User: The target is a Bacteroidota protein annotated as methylated-DNA-[protein]-cysteine S-methyltransferase DNA binding domain-containing protein.

Target sequence: MIPRNPTEAQRNFFQEVHEVVRLVPAGRVTTYGAIAHYLGARHGARMVGWAMMAAHTADGYVPAHRVINRNGQLTGRLHFATPTAMQEALEAEGVRVIEDEVQEFKRLFWDPTAELE

Starting minibinder: HKTRAQLKSQIKTFEKLIKMIKKDIAASKKELKKAIKDGDKDKEKETKDEIKELLEFIKYNKEQIAERKAQL

The two are predicted to dock like this:
């Protein structure tokens, strides 16, 4: 689908990413690539990463700490208020993190394509 | 209402995004030159469309910056 207003299309994509992330349950994690795939793959995991950098600019709460890379690593941690804030938020939900890597990633993985249909 | 500190932080985020997107545009322009040289019409169109989309992401981020600056 080709949007009629390119600026509106970019606003909609960031909003769509943030809305999917709001649905990730506490204690679960998802990936940039899984979100991109769910949203139709028009925009890749890199652009989902851009949307996540902007999560704190969104209207309303976005649980950004639940989005990690495909290897289970907290690559987005520097967009949080402190260097440890992302890990602390995950640990508060029972997710163990060692050296910036989520433990038991396969068990905790939440795939929006599988979960939202 | 956002605080002055929140607005400044959000502006910095959008500025960083613009810098990252500009790097992607530079890389895509190199890919476009190669596709044209190779005669690969499908890749040429795909890359032109990508550059156009990246330019619109820059425009969006600039508008977000202006919106926040107006609230300072």
């Amino acid at each position: 689908m080709i949007p009629r207003n390119p600026t509106e299309a970019q606003r909609n994509f960031f909003q769509e990413v943030h809305e999917v992330v709001r649905l990730v349950p506490a204690g679960r994690v998802t990936t940039y690539g899984a979100i991109a795939h769910y949203l139709g793959a028009r925009h890749g995991a890199r652009m989902v990463g851009w949307a996540m950098m902007a999560a704190h600019t969104a209207d309303g709460y976005v649980p950004a700490h639940r989005v990690i890379n495909r290897n289970g690593q907290l690559t987005g941690r520097l967009h949080f208020a402190t260097p440890t804030a992302m890990q602390e938020a995950l640990e508060a939900e029972g997710v163990r993190v060692i050296e910036d890597e989520v433990q038991e990633f396969k068990r905790l993985f939440w795939d929006p394509t599988a979960e939202l249909e | 209402h956002k605080t002055r500190a929140q607005l400044k932080s959000q502006i910095k985020t959008f500025e960083k995004l613009i810098k990252m997107i500009k790097k992607d545009i530079a890389a895509s322009k190199k890919e476009l030159k190669k596709a044209i040289k190779d005669g690969d019409k499908d890749k040429e169109k795909e890359t032109k469309d990508e550059i156009k989309e990246l330019l619109e992401f820059i425009k969006y981020n600039k508008e977000q910056i202006a919106e926040r600056k107006a609230q300072l």

Reply: Every structure and outcome here comes from computational prediction, with nothing measured in a lab.

User: Round one is E56→A in the binder's second helix, where the glutamate rests against target P6. What's the verdict?

Reply: Favorable: stronger predicted binding, so A56 is kept. The alanine only grazes target P6, T7 and Q10. Contacts don't explain the gain, though removing a charge from the interface edge may help.

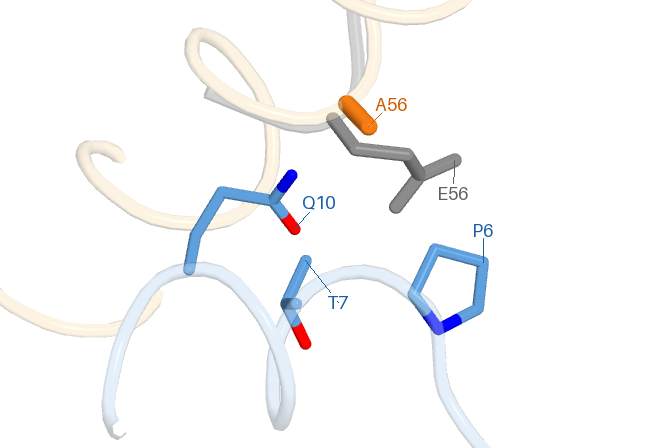
E56→A beside target P6, T7 and Q10, with the old side chain gray, the new one orange and target residues blue. Here and below, any dashes link polar atoms that lie close in one sampled model; the description keeps to bonds found in a majority of the models.

User: Binder E53, on the same helix, forms a salt bridge with target R42 and both touches and hydrogen-bonds to H43. How does E53→D affect binding?

Reply: Very negatively, the predictions say, so E53 stays. Aspartate keeps the salt bridge but loses H43, and binder Y60 leaves target Q10. Being one carbon shorter, it probably has the charge without the reach.

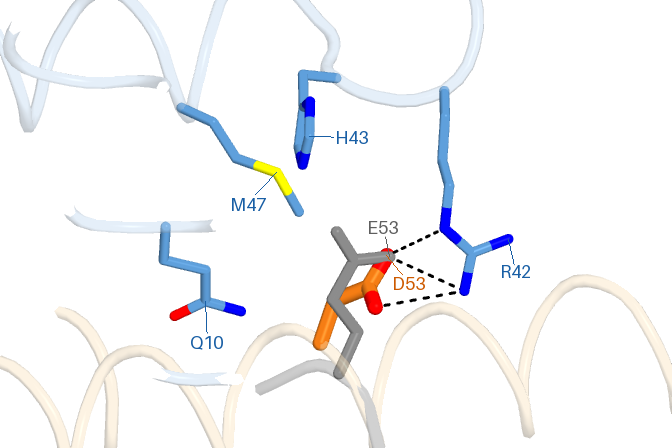
E53→D with target Q10, R42, H43 and M47.

User: Would Q64→S help or hurt? This second-helix glutamine just brushes target R11.

Reply: Neither, really, as modelled, and Q64 remains. Serine makes no lasting contact, while binder E53 picks up target M47 and binder F57 picks up target F13. Position 64 seems peripheral.

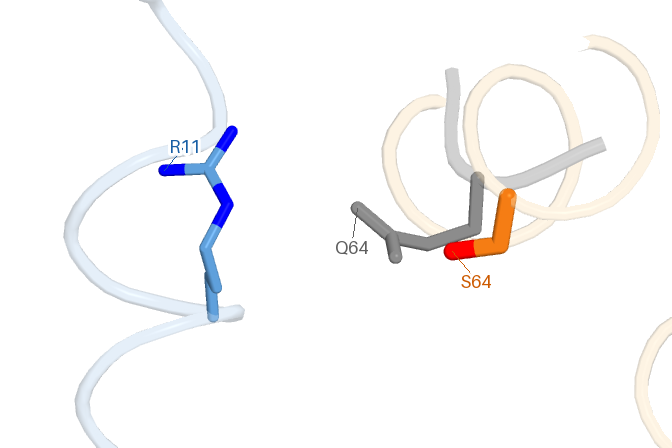
Q64→S with target R11.

User: Binder F14, in the first helix, lies against target T57. Is F14→W a good or bad idea?

Reply: A bad idea; predicted binding drops sharply, and F14 stays. The variant has no reliable bound arrangement, so its contacts can't be read. Tryptophan's larger ring may not fit.

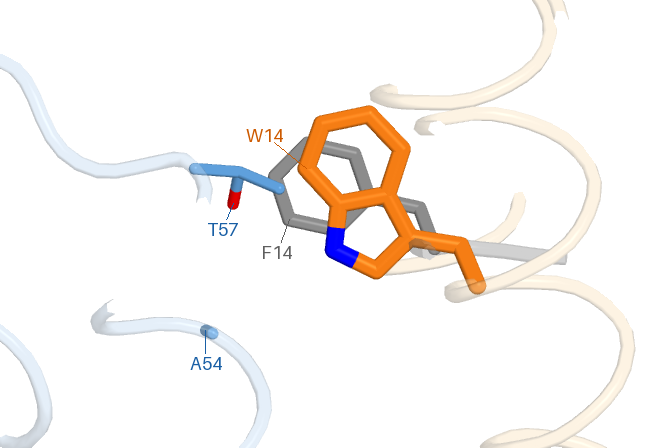
Binder F14→W with target A54 and T57.

User: First-helix L17 sits against target W50 and M53. Is L17→I a downgrade from the best design so far?

Reply: No, a predicted upgrade, and it carries forward. Isoleucine touches the same pair. Binder A56 gains contact with target Q10 and binder F57 with target F13, although binder E53 loses its hydrogen bond to H43. Branching nearer the backbone may seat the helices better on this nonpolar patch.

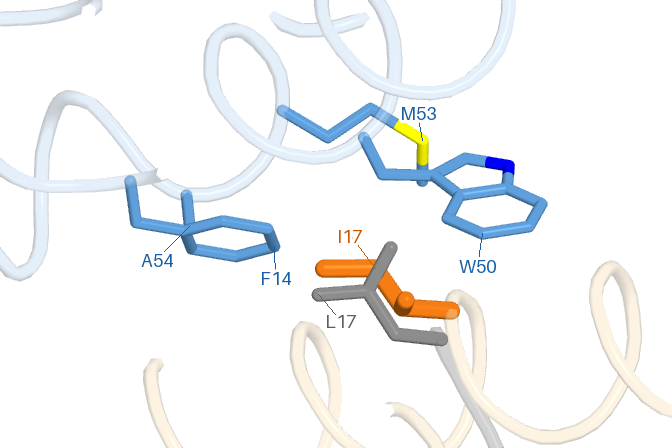
L17→I with target F14, W50, M53 and A54.

User: One turn along, binder I21 leans on target W50. With I21→M, which way would binding move?

Reply: Steeply downward in the prediction, so I21 stays. Methionine still meets W50, and binder D24 gains contact with that ring, but binder F57 loses it. A longer, more flexible chain may disturb the fit around the tryptophan.

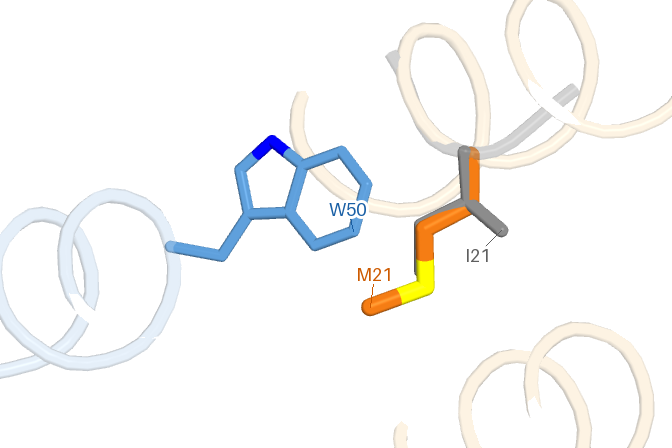
I21→M with target W50.

User: What's the verdict on M20→F together with Y60→T? First-helix M20 touches target M53, while second-helix Y60 spans target T7, Q10, R11 and F14.

Reply: Unfavorable: weaker computed binding, and neither is kept. F20 touches target W50 and M53, while T60 touches R11 and hydrogen-bonds to the T7 backbone. Binder F57 loses W50 and binder E63 loses T7, though binder D24 gains W50 and binder E53 regains its H43 bond. Losing tyrosine's broad ring is a plausible cause, but the two mutations can't be separated.

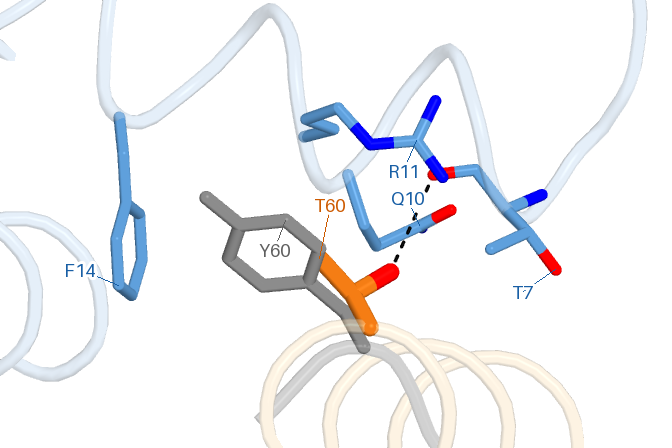
Y60→T with target T7, Q10, R11 and F14.

User: Back to binder F14, against target T57. How is binding affected by F14→D?

Reply: Negatively, by a large predicted margin, so F14 remains. Aspartate holds no stable contact, despite new ones from binder T13 to target M53 and binder K59 to target P6. Taken with tryptophan, this suggests the position needs a nonpolar group of about phenylalanine's size.

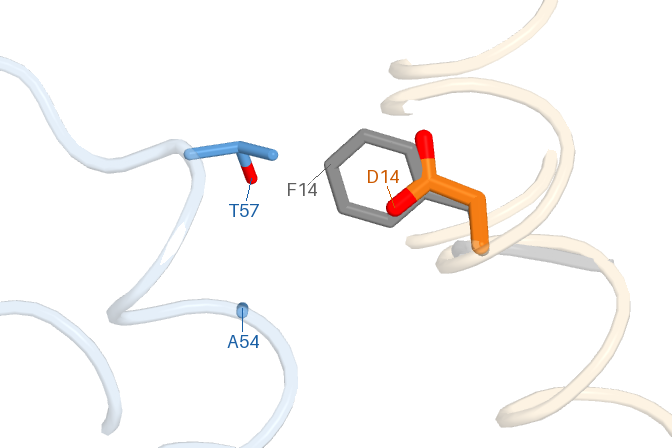
Binder F14→D with target A54 and T57.

User: Second-helix F57 contacts target Q10, F13, F14, M47 and W50. Would F57→L help or hurt?

Reply: It is predicted to hurt, and F57 stays. Leucine retains only M47 and W50. Binder I17 and D24 gain contacts, but binder K59, Y60 and E63 lose some at target T7 and Q10. Leucine is probably too small to span this aromatic-lined surface.

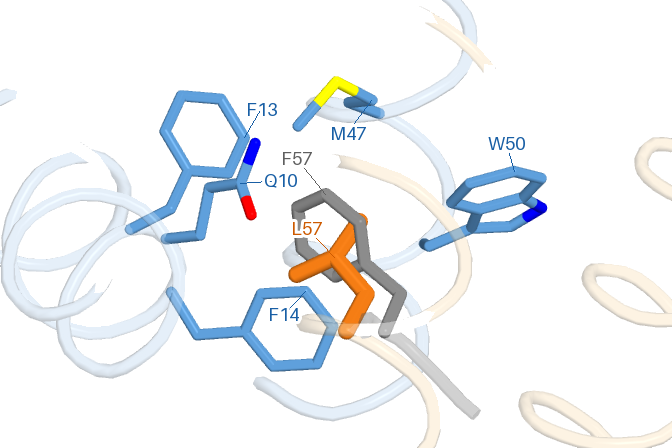
F57→L with target Q10, F13, F14, M47 and W50.

User: Binder I17 nestles against target W50 and M53. I17→E: good idea or bad?

Reply: Bad; expected binding falls a long way, so I17 is retained. No dependable placement on the target emerges. Burying a carboxylate against nonpolar side chains likely costs hydration with little in return.

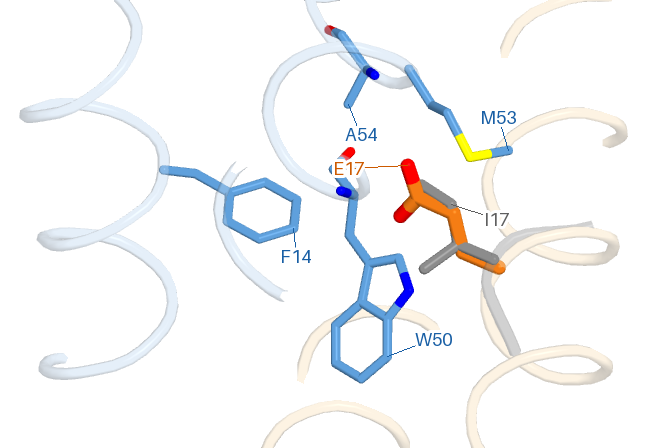
I17→E laid onto the earlier design's pose, with target F14, W50, M53 and A54.

User: Should I21→R, replacing the binder's isoleucine against target W50, count as a downgrade?

Reply: Yes, a large predicted downgrade, and it is set aside. The binding geometry is again uncertain. Arginine can stack on tryptophan, but here it may be too long, as methionine may be, and nearby target R46 could repel it.

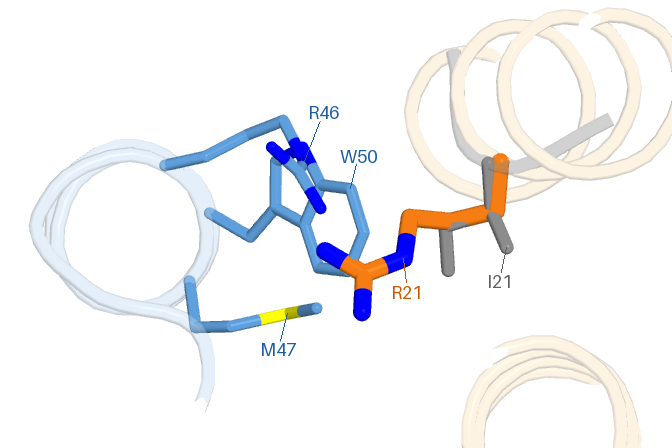
I21→R laid onto the earlier design's pose, with target R46, M47 and W50.

User: Suppose the best design so far acquires F57→H, changing the ring that meets target Q10, F13, F14, M47 and W50. Where does binding go?

Reply: Downward, as modelled, so phenylalanine stays. Histidine keeps only target Q10 and W50. Like leucine, this smaller, more polar ring covers less, suggesting that broad nonpolar coverage is what counts.

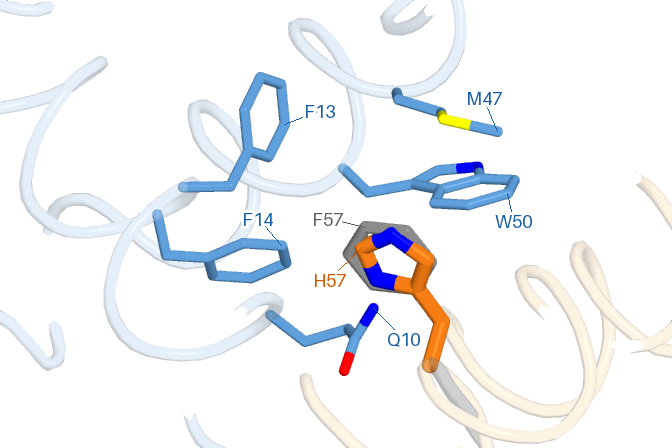
F57→H with target Q10, F13, F14, M47 and W50.

User: Second-helix K48 has no regular contact with the target. What's the verdict on K48→R?

Reply: Indifferent: no real predicted change, and K48 remains. Arginine doesn't engage the target either, and preserving the charge away from the interface presumably alters little.

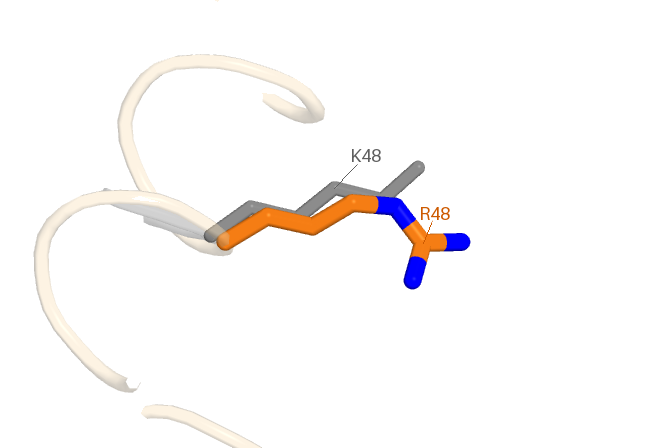
K48→R, with no target residue near enough to draw.

User: Binder E53 now hydrogen-bonds to target Q10 and rests on H43. How does E53→D affect binding in this setting?

Reply: Negatively again in the prediction, though less severely, and E53 stays. Aspartate only skims target Q10 and H43, while binder D24 gains target W50. Both rounds point to a need for glutamate's length.

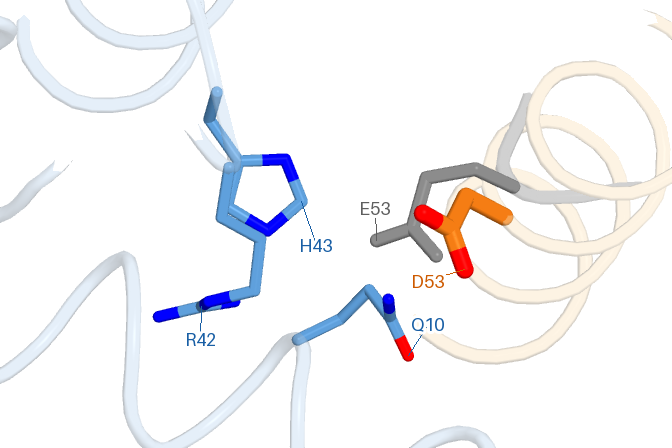
E53→D with target Q10, R42 and H43.

User: Would Q10→D plus M20→V help or hurt? In the binder's first helix, Q10 touches target T57 and M20 touches target M53.

Reply: The pair is predicted to help, and both are kept. D10 still touches T57, while V20 only brushes W50 and M53. Binder K2 gains a hydrogen bond to the T57 backbone, binder T13 settles against T57, and binder E53 recovers its H43 bond. A closer fit around T57 may explain the gain, but neither mutation can be credited alone.

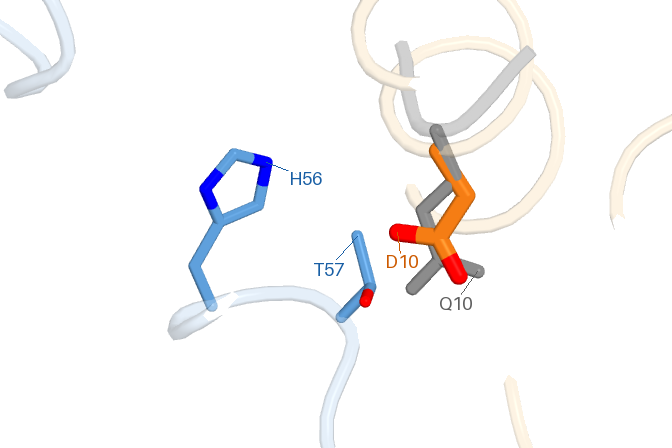
Binder Q10→D with target H56 and T57.

User: Second-helix R68 makes glancing contact with target T57. Is R68→H a good or bad idea?

Reply: Neither, really. Computed binding holds steady, and R68 stays. Histidine has no persistent contact, and binder K16 loses target M53, so neither interaction seems decisive.

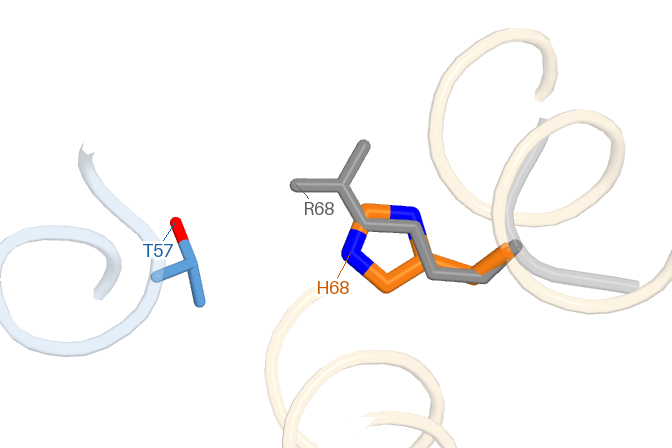
R68→H with target T57.

User: Which design comes out best overall?

Reply: The one combining E56→A, L17→I, Q10→D and M20→V, which has a confidently modelled interface and far better predicted binding than the start.

Its sequence: HKTRAQLKSDIKTFEKIIKVIKKDIAASKKELKKAIKDGDKDKEKETKDEIKELLAFIKYNKEQIAERKAQL

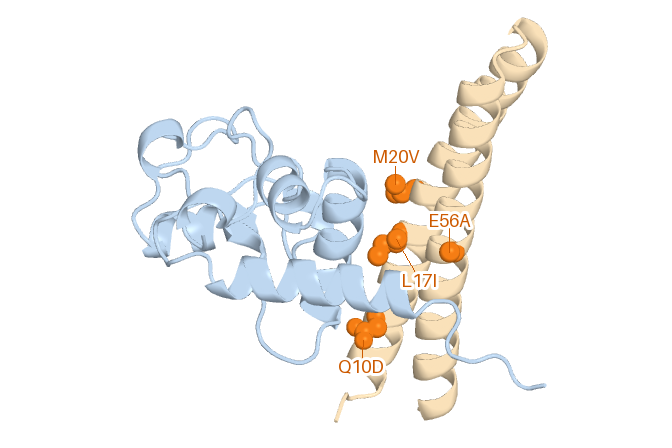
The whole final complex, with the target pale blue, the binder pale orange and side chains that differ from the start as orange spheres.

User: What does this target want from a binder?

Reply: The predictions favor closely fitted nonpolar side chains around target W50 and M53. On the binder's first helix, that means isoleucine at 17 and 21, plus phenylalanine at 14 against target T57. On the second, they favor phenylalanine at 57, reaching from target F13 and F14 to M47 and W50. Binder Y60 covers the neighboring surface, though its value, like that of D10 and V20, is inferred only from paired mutations.

At the rim, they favor glutamate at binder position 53, long enough to reach target H43, and alanine over glutamate at 56. The modelled interface also has a salt bridge from binder D24 to target R46, and hydrogen bonds from binder K2, T13 and E63 to target T57, H56 and T7 respectively, though no round mutates those binder residues.

In the binder, the predictions disfavor charged replacements at 14, 17 and 21, a bigger ring at 14, a longer chain at 21, and smaller side chains at 53 or 57. The swaps at 48, 64 and 68 make little predicted difference.